# Nanobody substitutions against a bacterial DUF5666 domain-containing protein

The target is a DUF5666 domain-containing protein from bacteria, possibly just one domain of it.

Target sequence: MSITLRGKIERKSLGMGAWALVTEEGKTYELKDPPSQLKKDQAKVQVTGNVRDDVMTIAMIGPVLEVTSFEVLD

Starting nanobody, numbered sequentially along the chain: QVQLVESGGGLVQAGGSLRLSCTASGYTLSKGVNAWYRQAPGKERELVAAITPKGTIEYADSVKGRFTISRDNTKNTVSLQMDSLKPEDTAVYYCNAKTVDYRRVGVIEFWGQGTQVTVSS

The two are predicted to dock like this:
């Protein structure tokens, strides 16, 4: 099921490093192989993607989100 | 109610081996990431080894080649085989299990009580 989330990109340094989306509600998703445009710490974004419940990573910072489209907000 | 119970710790001479086991009740270990952490006096708790549901494994550099993590899904047990032990491996070893709560969008984490490993010179 596809979902759309608005929030802020954060670089997490746990393990080998990971990119996260921290939503406006304070929930944290781990981004799976995000597009390079989203690899900007603190960027405000709106992201559409699929939650991957078949993937768990060593970092375990939250549910894994596979990005299908995005918009960088300011 | 979830419980993780460690066993297998003890006193061993340098160069020796120990096998730690962690058995879970109220939770199926293969549904999440299972890990061993350790904490020596005066130091922060550190990751030693982890295994994912699909069997991907990671080790801390300091134990790579000497320690082996494994999981027995029929016994709901994760184990850590520790070979070539050194005095610097002395610590309390903790079993850890993490999974995702997709409904609440969060990580659920469980810890055991820990088991002491002491490696003498």
């Amino acid at each position: 099921m596809s979902i759309t989330l608005r929030g802020k990109i954060e670089r997490k340094s746990l393990g080998m490093g990971a990119w996260a989306l921290v939503t406006e509600e304070g929930k944290t998703y781990e981004l799976k192989d995000p597009p390079s445009q989203l690899k900007k710490d603190q960027a405000k974004v709106q992201v559409t993607g699929n939650v991957r419940d078949d993937v768990m990573t060593i970092a375990m910072i939250g549910p894994v989100l596979e990005v299908t489209s995005f918009e960088v907000l300011d | 109610q979830v419980q993780l119970v460690e066993s297998g710790g003890g006193l061993v001479q340098a160069g020796g081996s120990l096998r730690l086991s962690c058995t879970a009740s109220g939770y199926t270990l293969s549904k999440g990431v299972n890990a061993w952490y350790r904490q020596a006096p005066g130091k922060e708790r550190e990751l030693v080894a982890a295994i994912t549901p699909k069997g991907t494994i990671e080790y801390a550099d300091s134990v790579k080649g000497r320690f082996t993590i494994s999981r027995d899904n029929t016994k709901n047990t994760v184990s850590l085989q520790m070979d070539s032990l050194k005095p610097e491996d002395t610590a309390v070893y903790y079993c850890n299990a993490k999974t995702v709560d997709y409904r609440r969008v969060g990580v659920i984490e469980f810890w055991g009580q820990g088991t002491q490993v002491t490696v003498s010179s």

All structures and outcomes here are computer predictions, and none has been measured in an experiment.

## CDR1 and the middle of CDR3

Step 1 changes the binder's valine 33 to isoleucine, in CDR1, and is predicted to be harmful. Val33 rests against the target's Met60, but with isoleucine the complex cannot be placed reliably. The chemistry is nearly identical, so the extra carbon may simply not fit. The starting design remains the running best.

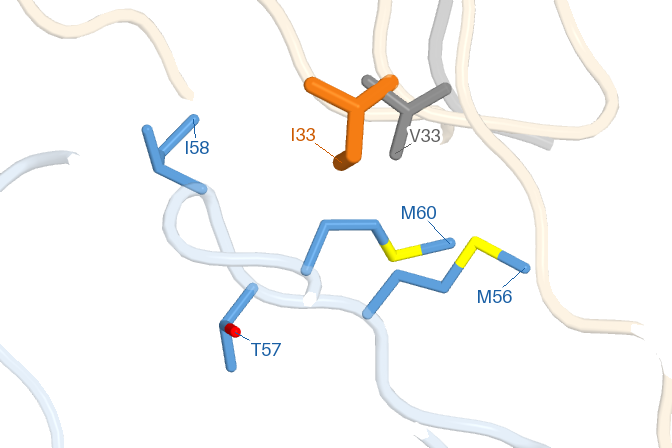
Valine 33 to isoleucine near the target's Met56, Ile58 and Met60, with the old side chain gray, the new one orange and target residues blue. Only one of the repeated predictions is pictured each time, with dashes for its possible hydrogen bonds; the text follows the consensus of the predictions, so the two can differ.

Step 2, tyrosine 102 to aspartate in CDR3, is expected to hurt. The tyrosine lies against the target's Val51, Asp53 and Pro63, while the variant has no dependable pose. Aspartate probably covers too little of the valine and proline, and it could also repel Asp53. Tyr102 stays.

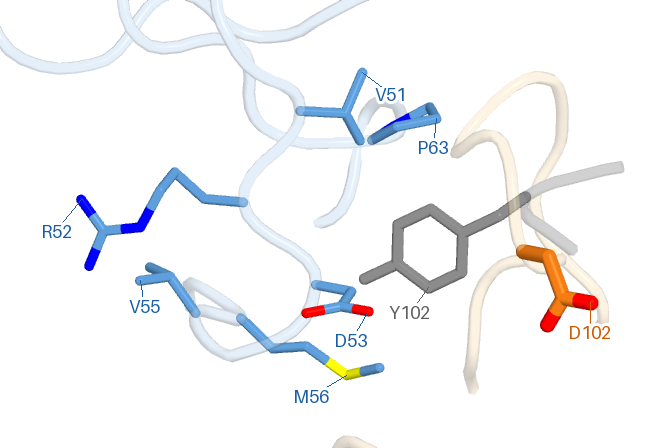
Tyrosine 102 to aspartate, laid onto the earlier pose, with the target's Val51, Asp53 and Pro63.

Step 3 combines glycine 32 to proline with tyrosine 102 to aspartate, and the pair is predicted to be harmful. Gly32, in CDR1, only grazes the target's Met56, and the variant's placement is uncertain. Since the aspartate already hurts alone, this says little about the proline. Neither is kept.

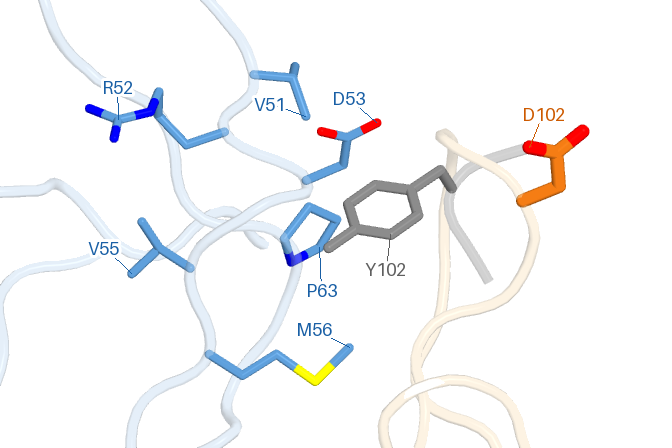
Tyrosine 102 to aspartate from this pair, overlaid on the earlier pose near the target's Val51, Asp53 and Pro63.

## CDR2 and the target's Asp54 to Ile58 stretch

In step 4, changing the binder's glutamate 58 to histidine is predicted to be helpful. Both side chains sit against the target's Ile58, so the contacts alone do not explain the gain. A mostly neutral ring may be a better neighbour for isoleucine than a carboxylate that prefers water. The His58 design becomes the running best.

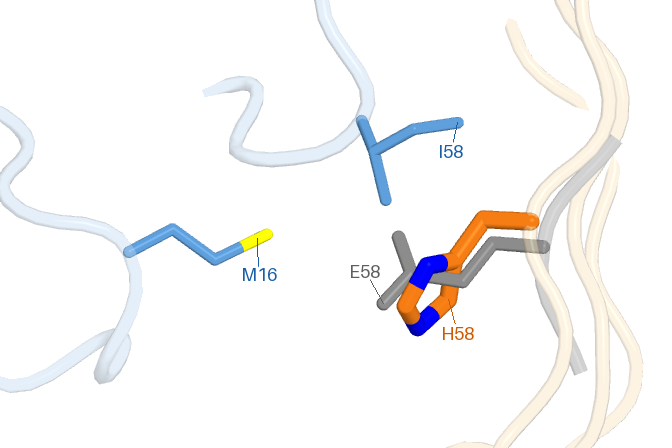
Glutamate 58 to histidine beside the target's Ile58 and Met16.

Step 5 takes the binder's lysine 54 to tyrosine, which is expected to hurt. The lysine only brushes the target's Asp54. Tyrosine hydrogen-bonds to that residue's backbone and leans on Asp54 and Val55, and the binder's Thr52 settles against the target's Ile58. These added contacts do not account for the outcome, though losing a positive charge near the target's Asp53 and Asp54 might. Lys54 is retained.

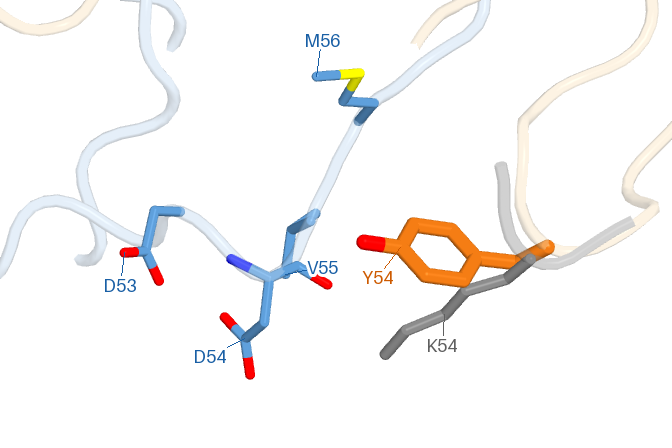
Lysine 54 to tyrosine alongside the target's Asp53, Asp54 and Val55.

## The CDR3 loop and contacts with Ile58 and Met60

Step 6 pairs tyrosine 102 to glycine with arginine 104 to aspartate and is predicted to be very harmful. Glycine leaves no side chain to cover the target's Val51 and Pro63. Arg104 makes a backbone hydrogen bond with the target's Lys27, which need not depend on arginine, although reversing the charge could disturb the loop. No credible pose emerges, and the two effects cannot be separated. Both are dropped.

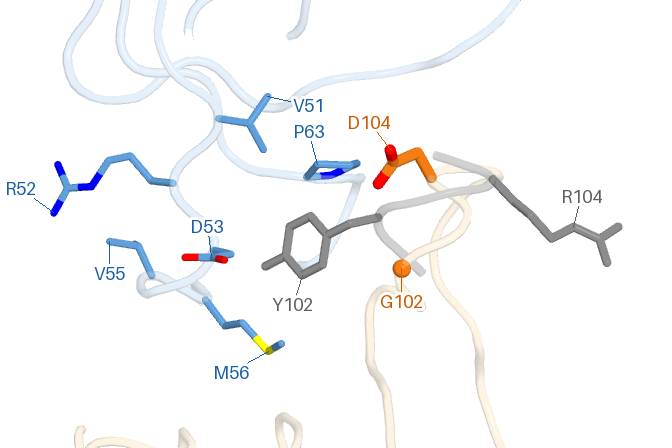
Tyrosine 102 to glycine and arginine 104 to aspartate, placed on the earlier pose with the target's Val51, Asp53 and Pro63.

Step 7, alanine 50 to phenylalanine with arginine 104 to glutamine, is expected to hurt badly. Ala50 in CDR2 already reaches the target's Ile58 with just a methyl group, so a ring may crowd it. Glutamine also removes a charge from the residue that bonds to the target's Lys27. Either could explain why the variant has no settled placement, and the running best is unchanged.

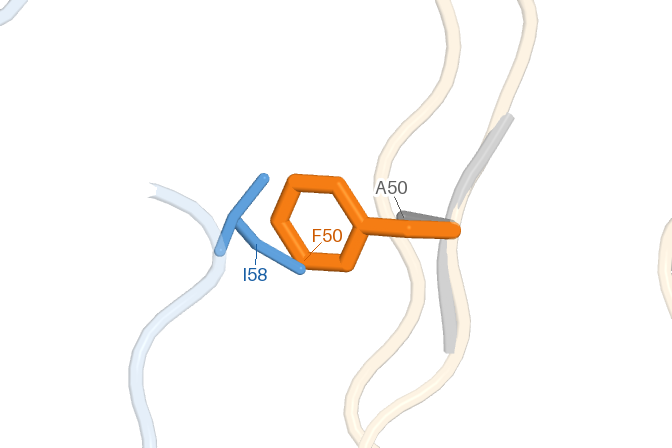
Alanine 50 to phenylalanine, superimposed on the earlier pose next to the target's Ile58.

For step 8, lysine 98 to phenylalanine plus tyrosine 102 to isoleucine, the predicted harm is large. Lys98 in CDR3 lies against the target's Met60, plausibly through its flexible carbon chain, which a rigid ring may imitate poorly. Isoleucine keeps position 102 nonpolar but lacks the flat face that meets the target's Val51 and Pro63. The pose becomes unreliable, with neither substitution isolated as the cause, and both are discarded.

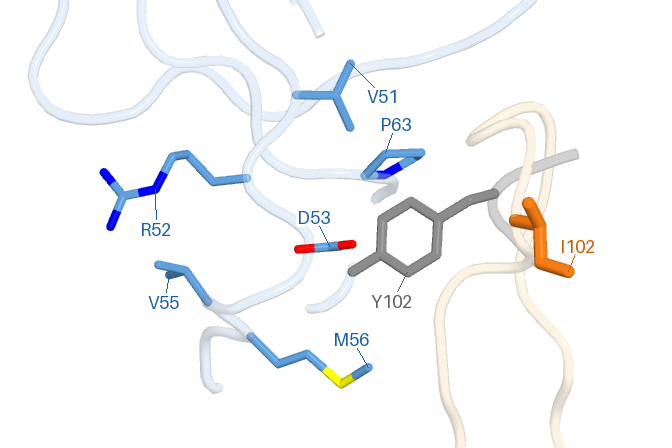
Tyrosine 102 to isoleucine on the earlier pose, near the target's Val51, Asp53 and Pro63.

## Positions facing the target's Met56 to Pro63 segment

Step 9 changes threonine 52 to phenylalanine in CDR2 and is predicted to be strongly harmful. In the running best, Thr52 makes only light contact with the target's Met56 and Ile58, and the variant cannot be positioned with confidence. A light contact need not mean there is space for a ring. Threonine stays.

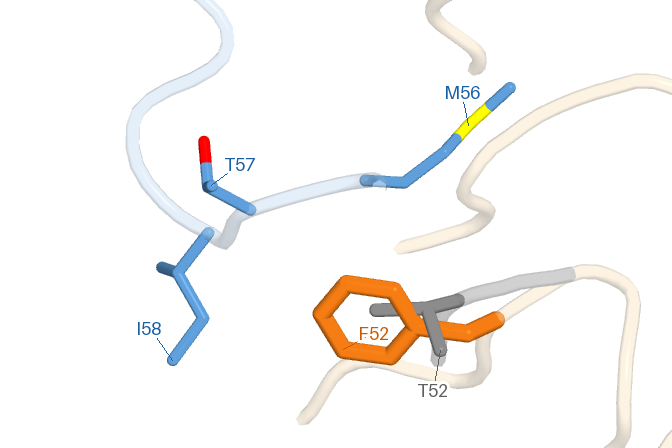
Threonine 52 to phenylalanine by the target's Met56, Thr57 and Ile58.

In step 10, threonine 99 to isoleucine in CDR3 is expected to hurt considerably. Thr99 just skims the target's Met56 and Met60. Although isoleucine would normally suit methionines, the variant yields no trustworthy pose. It adds bulk and removes a hydroxyl, and either could matter. It is set aside.

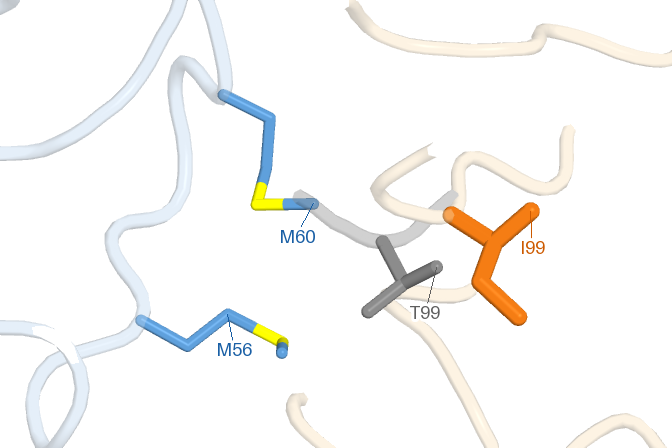
Threonine 99 to isoleucine near the target's Met56 and Met60.

Step 11, threonine 99 to glycine, is also predicted to be very harmful, again leaving the placement unresolved. Crowding cannot explain both this and the isoleucine result, and the faint contacts with the target's methionines explain neither. Thr99 may instead help hold CDR3 in shape, perhaps through its hydroxyl. It remains in the running best.

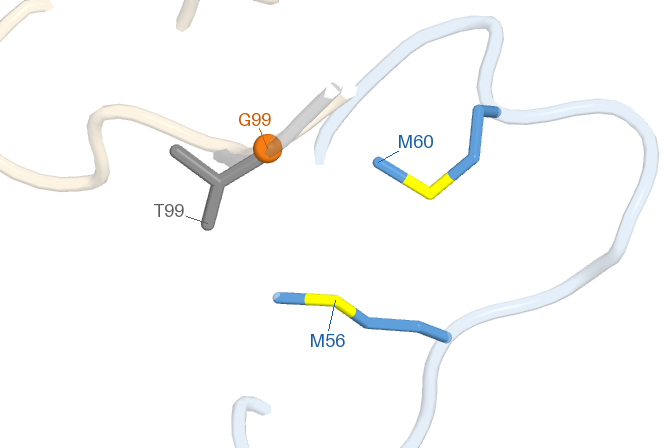
Threonine 99 to glycine with the target's Met56 and Met60.

Step 12 brings together valine 33 to leucine and threonine 52 to proline, and is expected to hurt a great deal. Leucine, like isoleucine earlier, enlarges the side chain facing the target's Met60. Proline removes a hydroxyl and constrains the backbone near the target's Met56 and Ile58. No convincing pose is found, either substitution could be responsible, and neither goes forward.

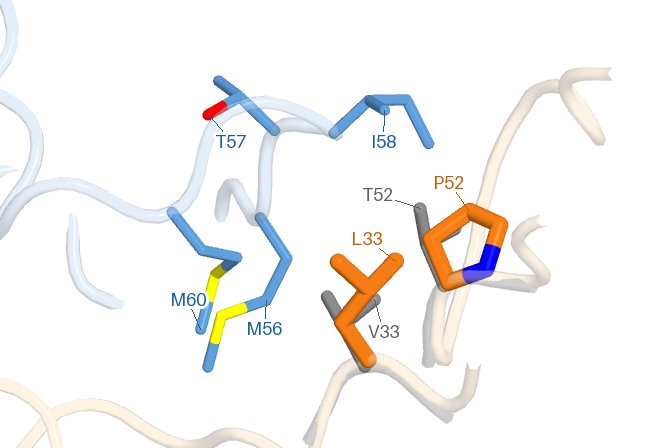
Valine 33 to leucine and threonine 52 to proline near the target's Met56, Ile58 and Met60.

Step 13 changes valine 100 to isoleucine in CDR3 and is predicted to be helpful. Valine nestles against the target's Met56, Met60 and Pro63. Isoleucine keeps those contacts and also reaches Gly62, while the binder's Thr52 closes up against the target's Ile58. Glycine has no side chain, so there is probably room here for the extra carbon, unlike at position 33. Ile100 joins His58 in the running best.

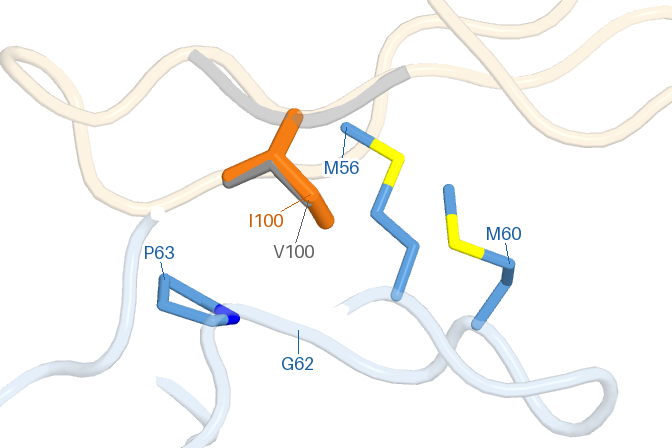
Valine 100 to isoleucine among the target's Met56, Met60, Gly62 and Pro63.

Step 14, valine 107 to alanine in CDR3, is predicted to be severely harmful. Val107 sits against the target's Ile61, and the alanine variant has no reliable pose. A lone methyl is probably too short to maintain that hydrophobic contact, so valine is kept.

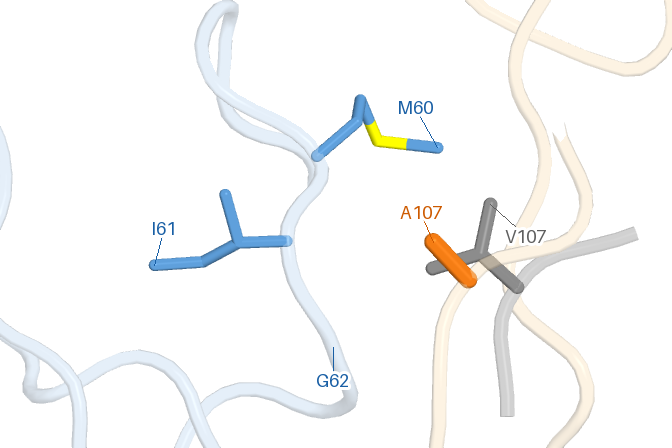
Valine 107 to alanine beside the target's Met60, Ile61 and Gly62.

Step 15 makes two substitutions, alanine 50 to valine and lysine 98 to valine, which together are expected to hurt badly. The first adds bulk against the target's Ile58, and the second shortens the side chain reaching its Met60. The complex cannot be placed with any certainty. This agrees with steps 7 and 8, but neither position is ever changed alone. Ala50 and Lys98 stay.

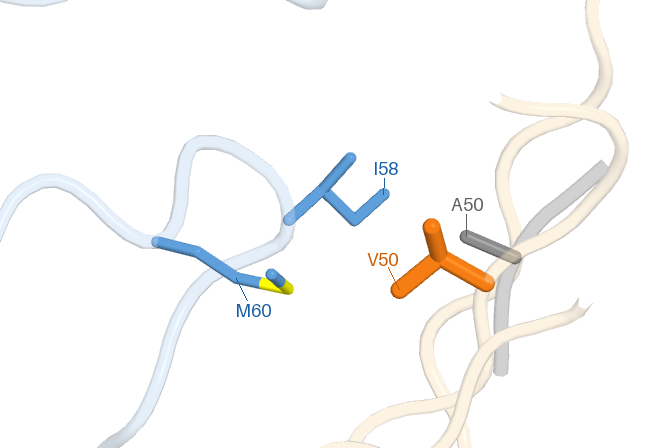
Alanine 50 to valine near the target's Ile58 and Met60.

With step 16, threonine 52 to tryptophan, the predicted effect is again very harmful. Thr52 now rests on the target's Ile58, and tryptophan leaves the pose undetermined. Taken with phenylalanine and, less directly, proline, this suggests a site suited to a small residue that leaves the CDR2 backbone undisturbed. The running best keeps threonine.

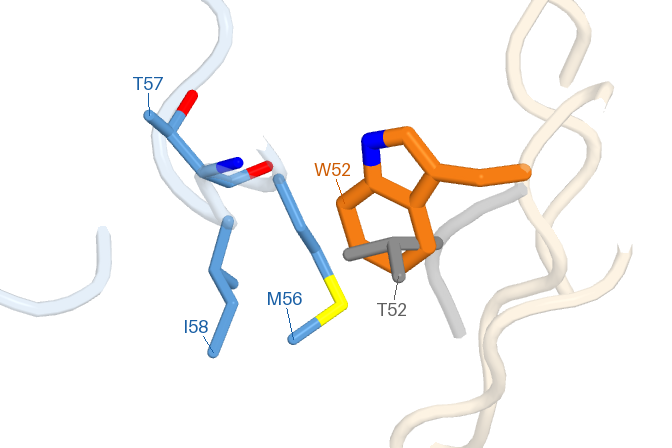
Threonine 52 to tryptophan next to the target's Met56, Thr57 and Ile58.

## The outer part of CDR3

Step 17 combines tyrosine 102 to phenylalanine with glycine 106 to alanine, and is expected to help. Phenylalanine meets the same target residues as tyrosine, Val51, Asp53 and Pro63, so the hydroxyl appears dispensable. Position 106 has no consistent target contact before or after. The contacts therefore do not explain the gain: a less polar ring, a stiffer loop or both could contribute. Both substitutions are carried forward.

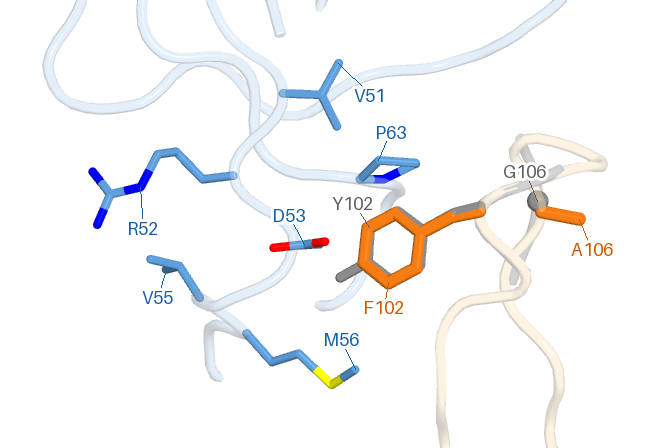
Tyrosine 102 to phenylalanine and glycine 106 to alanine, with the target's Val51, Asp53 and Pro63.

## What this target wants from a binder

The best design overall carries His58, Ile100, Phe102 and Ala106. It is predicted to be far better than the start, although its modelled interface is only moderately confident.

Final sequence: QVQLVESGGGLVQAGGSLRLSCTASGYTLSKGVNAWYRQAPGKERELVAAITPKGTIHYADSVKGRFTISRDNTKNTVSLQMDSLKPEDTAVYYCNAKTIDFRRVAVIEFWGQGTQVTVSS

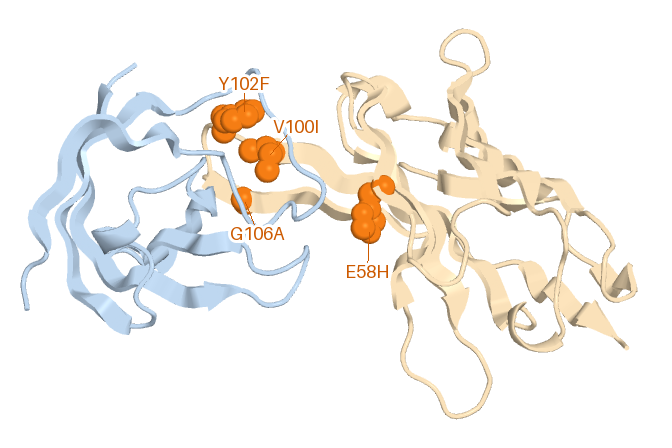
The whole final complex, with the target pale blue, the binder pale orange and the side chains that differ from the start as orange spheres.

The predictions favor closely fitted, mostly nonpolar contact with the target's loop from Met56 to Pro63. In the binder's CDR3, that means isoleucine at 100 against the target's Met56, Met60, Gly62 and Pro63, an aromatic ring at 102 over its Val51 and Pro63, and valine at 107 against its Ile61. The binder's Val105 meets the target's Lys27, Tyr29 and Pro63, but is never varied.

Around the target's Ile58, the predictions favor threonine at binder position 52 and histidine over glutamate at 58. They also favor keeping the binder's Val33 against Met60, its Thr99 in CDR3, and its Lys54, which in the final model hydrogen-bonds to the backbone of the target's Asp54. Keeping the binder's Ala50, Lys98 and Arg104 is the cautious choice, though that evidence comes only from paired substitutions.

The changes to avoid, on these predictions, are extra bulk at binder positions 33 and 52, trimming 107, replacing the ring at 102 with aspartate or probably any other non-aromatic residue, and treating lightly contacting positions such as 54 and 99 as free to change.